User: The target is an endonuclease/exonuclease/phosphatase family protein from Pseudomonadota.

Target sequence: MRILSYNIQAAINARSYLSYTWQWHRQILPGPAKRKTLARIAAYISQFDLVCLQEIDLGGLRNGFLNHVEQLRDLSGLPYALAQTNRRLGKLSLHGNLILSKTPLREVLNQPLPSRIPGRGVLAAAVESTHGALVVANVHLSLGALDQHRQLRFIRNRLAAWPDVLITGDYNCTPDAPQLRILAEHGYRSLGDASPTFPSWKPQKALDHAFLKGGLTARSHVSPQRDSDHLPRVIELDG

Starting binder: SLQGLVNNAFSRATLDGMIERTREPYREVARLAAANPGASPELREVLRDILKNLGYDLLEIQDTRAYNARMRALARAQ

Predicted complex (target, then binder):
Amino acid sequence: MRILSYNIQAAINARSYLSYTWQWHRQILPGPAKRKTLARIAAYISQFDLVCLQEIDLGGLRNGFLNHVEQLRDLSGLPYALAQTNRRLGKLSLHGNLILSKTPLREVLNQPLPSRIPGRGVLAAAVESTHGALVVANVHLSLGALDQHRQLRFIRNRLAAWPDVLITGDYNCTPDAPQLRILAEHGYRSLGDASPTFPSWKPQKALDHAFLKGGLTARSHVSPQRDSDHLPRVIELDG
Amino acid sequence: SLQGLVNNAFSRATLDGMIERTREPYREVARLAAANPGASPELREVLRDILKNLGYDLLEIQDTRAYNARMRALARAQ
């Protein structure tokens, strides 16, 4: 099973806010460049069995909510989707986390993360593996170590009853961060490859990780794919 | 350890850059809102949400910068 974690950075940065403002103010219709960008993302992700995307534009009211999710499903051939909204721009756009899969997803956890500043979440689903159900948690943590500590404890506690859990996404901390012991002390191991993921044009910090609890054999690596300011992480599970 | 936390934290220069890159669009959106007082209720709601979200980003980056500076000062005192 090949799983992707990718902070797409499609929507929730300062430059994208200016772009939404100009499009809305000028009544400009979505152009071929946006559709071409979605098609390129879909072509890349189509090679994976399950993908975890962070900071994705899920779509807006002018095109129906989640219309970008529908397009990604159709173009990628990954028919199953679970979406989580983290931020909203009126009726123009919803932004957040997305799981796409070749096989059915059963929602296990869909919650905002504990934080002093809103806008971070965890989205987790169960999928079938060779060892029974695997929970895949898609996370996007806050920037600060105090909130990350609270958030990792929350995720650990909410998923404690599941024997096989993959927690992957944008942790916003490096592999040696002390708060990661919250996972390590509770049966999770890092899937390695501490290669930097951010920024993609001159990688300096490894912010995107995969931690696995349970008996599945797995490894991961950082991909050189550059559709975002993050590099993606590819996770390979036997099963 | 305190030194491990300090070594893994974003640098002040990185956080200062993030603050500036967030403040610039905040000022531009605020200017756009001020220049369009007759904007529709839908556009006003979008502009309000953008300013709120940028404000939350600024608060988070500033809190992170202050916390990291405090931890570095403690590490130097050890």

Advisor: All structures and effects on binding here are computed rather than measured, so they may be mistaken.

User: The first step is p.Leu32Ile. In the binder's first helix, Leu32 rests against target Thr21 and His25. What happens?

Advisor: The change is predicted to be neutral, so the starting binder remains the working design. Ile32 keeps Thr21 but loses His25, which suggests that the latter contact matters little.

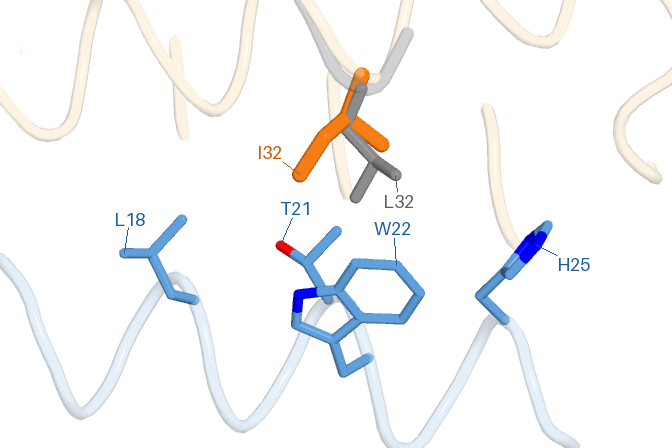
Close-up of p.Leu32Ile near target Thr21 and His25, with the old side chain gray, the new one orange and target residues blue. The close-ups each come from a single predicted structure, whose polar contacts are dashed; a bond that most other predictions lack is treated as absent in the text.

User: In the second helix, binder Tyr56 lies against target Ile117 and Pro118. What about p.Tyr56Leu?

Advisor: The score is about level, and Tyr56 stays. Leucine covers the same residues and reaches target Arg87, while binder Val46 loses target Trp24. A sizeable nonpolar side chain seems sufficient here, even without a ring.

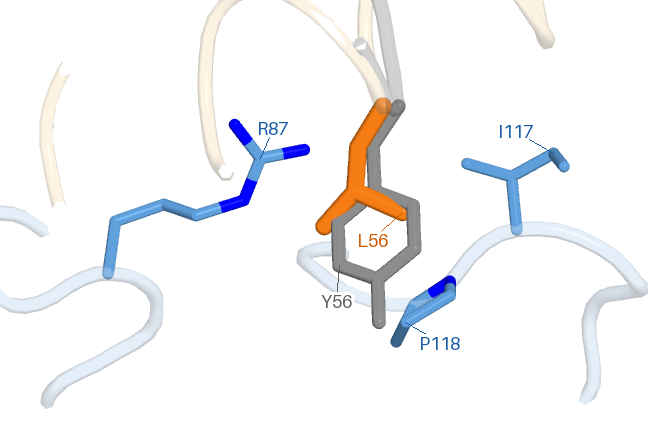
The p.Tyr56Leu site with target Arg87, Ile117 and Pro118.

User: Binder Glu45, in the same helix, touches target Gly90. How does p.Glu45Leu fare?

Advisor: It comes out neutral in the prediction and is not kept. Leu45 also meets Gly90, so this contact apparently needs no charge.

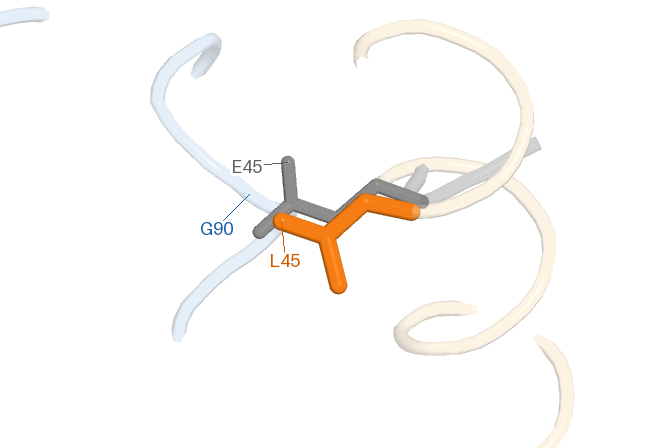
The p.Glu45Leu change beside target Gly90.

User: And p.Asn53Asp? Binder Asn53 sits midway along the second helix, against target Tyr17 and Arg87.

Advisor: That is predicted to be strongly deleterious and is rejected. Asp53 makes hydrogen bonds to Tyr17 and Arg87, forms a salt bridge with Arg87, and touches target Leu89 and Leu94. However, binder Glu45 and Asp49 lose target Gly90, and binder Ile50 loses Leu89. Burying a charge among leucines and disturbing the neighbors may cost more than the new bonds return.

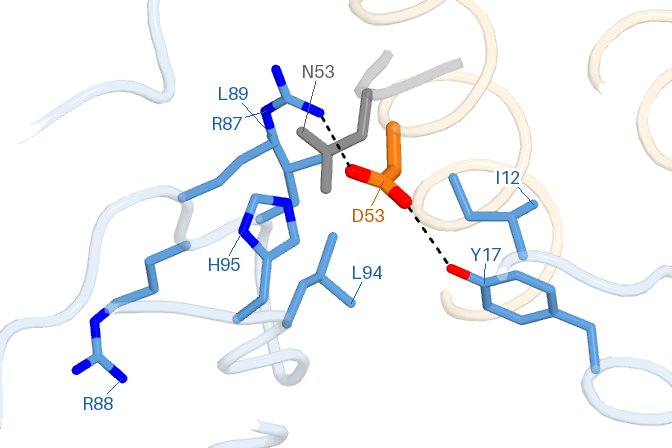
The p.Asn53Asp site among target Tyr17, Arg87, Leu89 and Leu94.

User: Farther along, binder Glu60 contacts target Ile117, Ser142 and Leu143, with a salt bridge to Arg120 and a hydrogen bond to the Leu143 backbone. What does p.Glu60Tyr do?

Advisor: The variant is inferior by the score, so Glu60 remains. Tyrosine hydrogen-bonds to Ser142 and the Ile117 backbone and lies against Arg120, but the salt bridge and the Leu143 bond disappear. The site probably favors a carboxylate that can pair with the arginine.

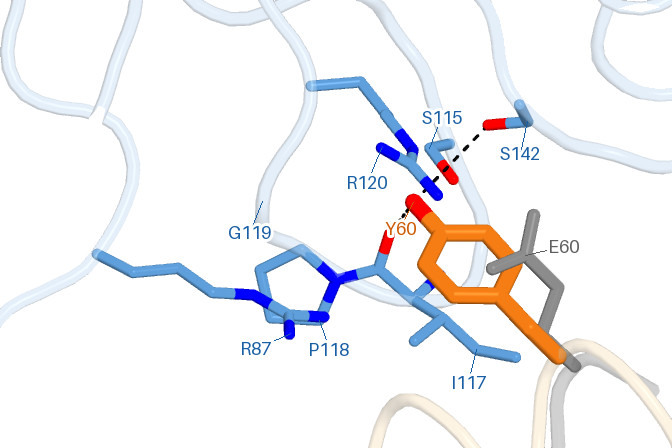
The p.Glu60Tyr change with target Ile117, Arg120 and Ser142.

User: Early in the second helix, binder Val46 touches target Trp24 and Leu92. What comes of p.Val46Thr?

Advisor: It is predicted to be beneficial and enters the working design. Thr46, similar in shape but more polar, keeps only Leu92. Elsewhere, in the binder's N-terminal loop, Asn7 gains hydrogen bonds to the backbones of target Leu143 and Asn172, and Phe10 trades target Lys205 for Leu143. Binder Asn8 loses its bond to target Thr174. The gain may come from this resettled loop, since the local contacts do not explain it.

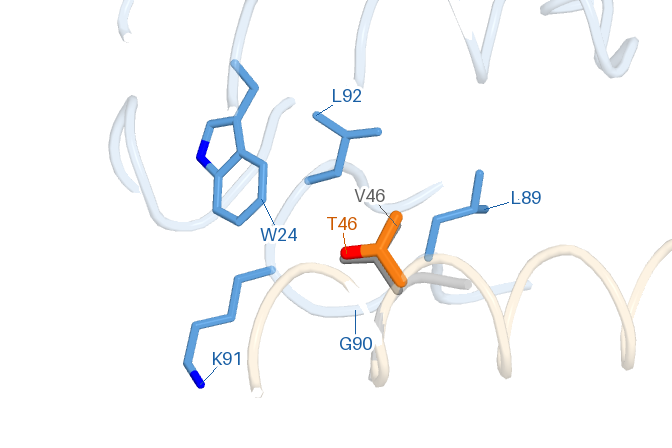
The p.Val46Thr site with target Trp24 and Leu92.

User: Binder Asn53 now touches target Arg87 and hydrogen-bonds to the Arg88 backbone. What about p.Asn53Tyr?

Advisor: By the score it is inferior to the working design, and it is dropped. Tyr53 keeps those interactions and adds target Tyr17 and Leu89, but binder Asn7 loses its bonds to the target backbone. Considering aspartate too, I infer that this position suits a small, uncharged polar residue.

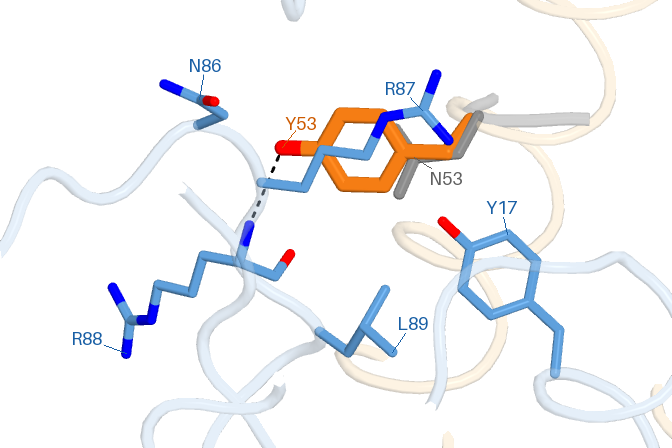
The p.Asn53Tyr change with target Tyr17, Arg87, Arg88 and Leu89.

User: In the N-terminal loop, binder Leu5 contacts target His149 and Pro178. How does p.Leu5Tyr compare?

Advisor: The predicted effect is deleterious, so leucine stays. Tyr5 keeps Pro178 but exchanges His149 for target Ala145. Binder Asn8 gains a bond to target Asp176, while Asn7's bonds are lost. The larger ring may seat the loop less favorably.

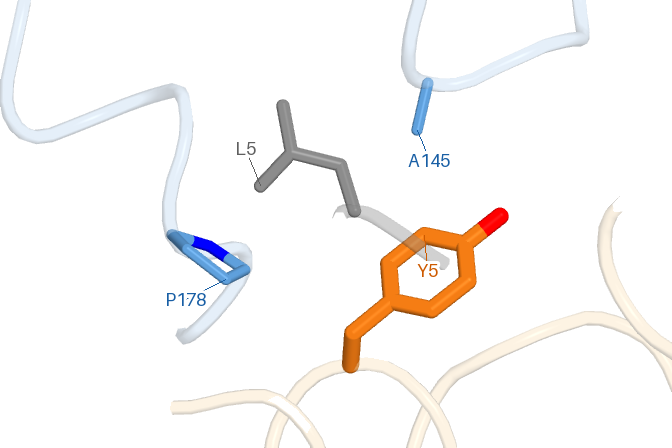
The p.Leu5Tyr site with target Ala145 and Pro178, the old binder overlaid on the new pose.

User: What if that same leucine, against His149 and Pro178, undergoes p.Leu5Ile?

Advisor: This too is inferior by the score and is set aside. Ile5 only grazes Pro178 and misses His149, and binder Asn7 and Asn53 lose their bonds to the target backbone. Both replacements give up His149, suggesting that leucine's shape matters beyond its hydrophobicity.

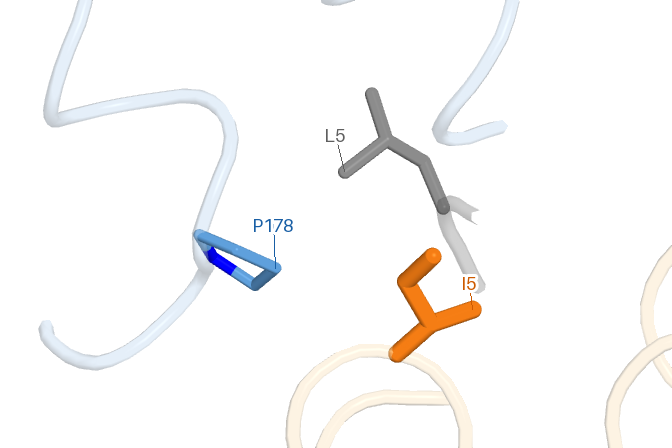
The p.Leu5Ile site with target Pro178, the old binder overlaid on the new pose.

User: Binder Ile61, in the second helix, just brushes target Leu143. What is the result of p.Ile61Tyr?

Advisor: The change is predicted to be deleterious, leaving the working design as it is. Tyr61 makes fuller contact with Leu143, but binder Asn7 loses its bonds to Leu143 and Asn172. The ring might compete with the loop for this patch.

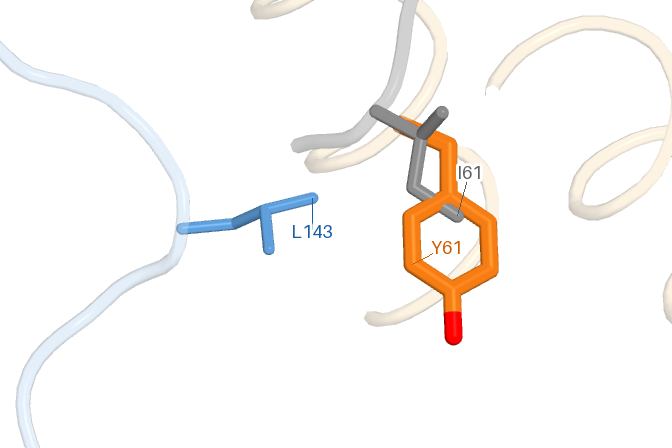
The p.Ile61Tyr change beside target Leu143.

User: Back to binder Tyr56, against target Ile117 and Pro118. What does p.Tyr56Thr give?

Advisor: A design that is inferior by the score and not retained. Thr56 hardly reaches those residues or target Arg87, although binder Asn53 gains a hydrogen bond to target Tyr17. Since leucine is tolerated, threonine is probably too short and polar to cover this patch.

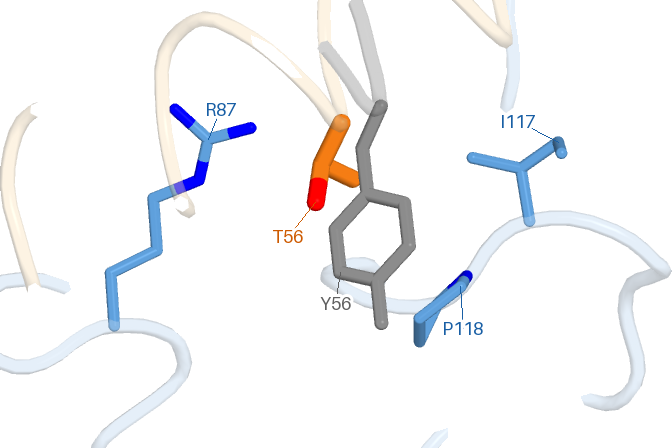
The p.Tyr56Thr site with target Arg87, Ile117 and Pro118.

User: Binder Asn8, in the loop, now has only slight contact with target Lys205. How about p.Asn8Ser?

Advisor: The prediction is neutral, and Asn8 stays. Ser8 lies against target Asp176 and Ala177, and the backbone of binder Ala9 bonds to Lys205. Asn7's bonds vanish here too, so they can apparently be compensated for, and their loss need not explain the other outcomes.

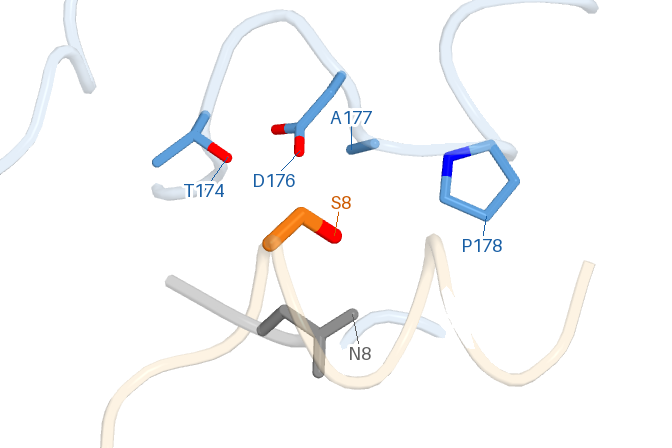
The p.Asn8Ser change with target Asp176 and Ala177.

User: In the first helix, binder Glu28 skims target Leu18. What follows from p.Glu28Arg?

Advisor: It is predicted to be deleterious and is not adopted. Arg28 meets Leu18 more fully, while binder Asn8 regains its bond to target Thr174 and Asn7 loses its bonds. A positive charge may be unwelcome near target Arg15, though the contacts do not establish that.

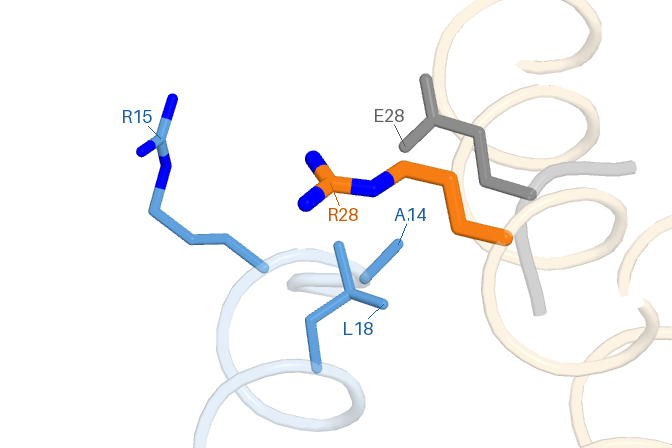
The p.Glu28Arg site with target Ala14, Arg15 and Leu18.

User: And p.Glu28Lys, replacing the same glutamate at the edge of Leu18?

Advisor: Lysine is also inferior by the score, so glutamate remains. Lys28 leans on Leu18, and binder Glu45 gains a salt bridge to target Arg88, but Asn7's bonds again disappear. Both basic residues fare worse despite closer contact, which is consistent with an unfavorable charge.

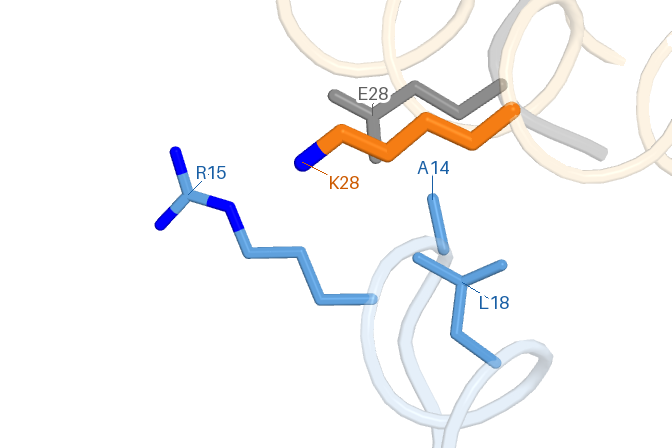
The p.Glu28Lys site with target Ala14, Arg15 and Leu18.

User: Late in the second helix, binder Tyr67 rests on target Leu146. What does p.Tyr67Glu do?

Advisor: The result is superior by the score and becomes the working design. Glu67 still touches Leu146, forms a salt bridge with target Arg116, and hydrogen-bonds to the backbones of Ala145 and Leu146. Binder Thr64 also gains target Leu143 and Gly144, and binder Leu5 reaches target Gln179. Ala145 and Leu146 begin a helix, where exposed backbone NH groups suit a carboxylate, so glutamate probably caps that helix while pairing with the arginine.

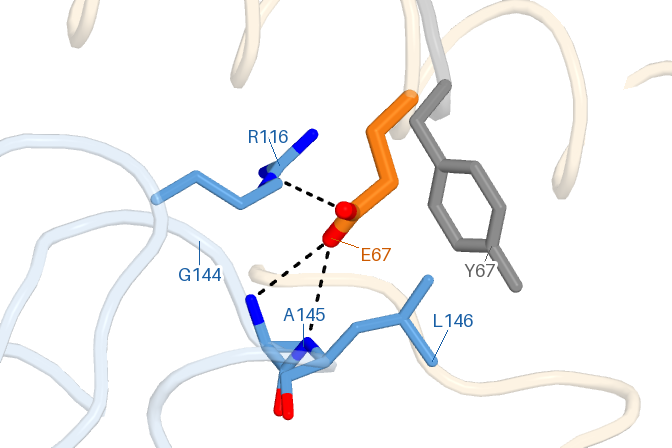
The p.Tyr67Glu change with target Arg116, Ala145 and Leu146.

User: Binder Asp57, in the second helix, forms a salt bridge with target Arg87. What about p.Asp57Val?

Advisor: It is predicted to be neutral, and Asp57 is retained. Val57 makes only marginal contact with Arg87, binder Leu5 loses target Pro178 and Gln179, and binder Glu45 loses a salt bridge to target Lys91. The Asp57 bridge seems dispensable, perhaps because water competes for its charges.

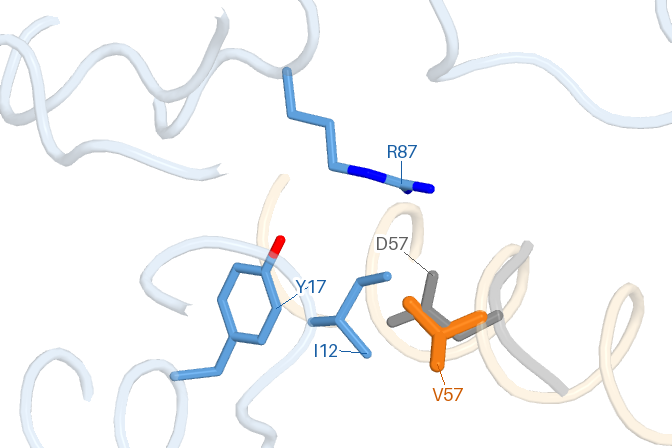
The p.Asp57Val site with target Ile12, Tyr17 and Arg87.

User: Which design is best overall?

Advisor: The one carrying p.Val46Thr/p.Tyr67Glu. It is far superior to the start by the score, and its interface is predicted with confidence.

Final binder: SLQGLVNNAFSRATLDGMIERTREPYREVARLAAANPGASPELRETLRDILKNLGYDLLEIQDTRAENARMRALARAQ

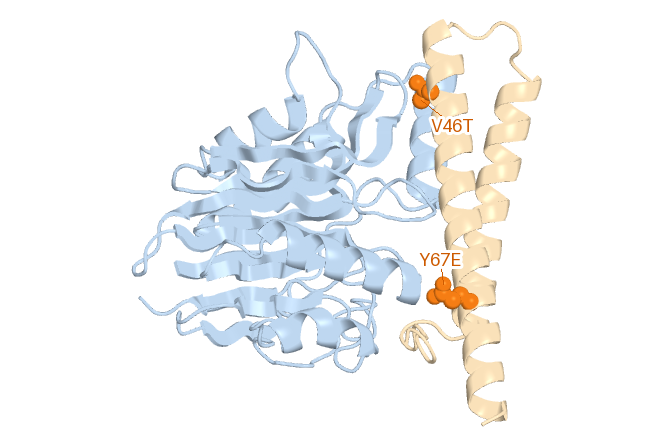
The final complex, with the target pale blue, the binder pale orange and side chains that differ from the start as orange spheres.

User: What does this target want from a binder?

Advisor: The predictions favor a long second helix with carboxylates at binder positions 60 and 67, pairing with target Arg120 and Arg116 and bonding to the backbone around Leu143 to Leu146. They also favor a small, uncharged Asn53 beside target Arg87 and Arg88, a large nonpolar residue at 56 over target Ile117 and Pro118, and threonine over valine at 46. In the loop, Leu5 is preferred against target His149 and Pro178.

Binder Leu47, Ile50 and Leu54 cover the target helix around Tyr17 and Thr21, and binder Asn7 and Asp49 bond to the target backbone, although none of these is varied. Positions 8, 32, 45 and 57 each tolerate the one replacement tried.

The predictions disfavor aspartate at 53 most strongly. They also argue against tyrosine at 5, 53, 60 or 61, isoleucine at 5, threonine at 56 and a positive charge at 28. Extra contact at one position often comes with losses elsewhere, so each change is best judged across the whole interface.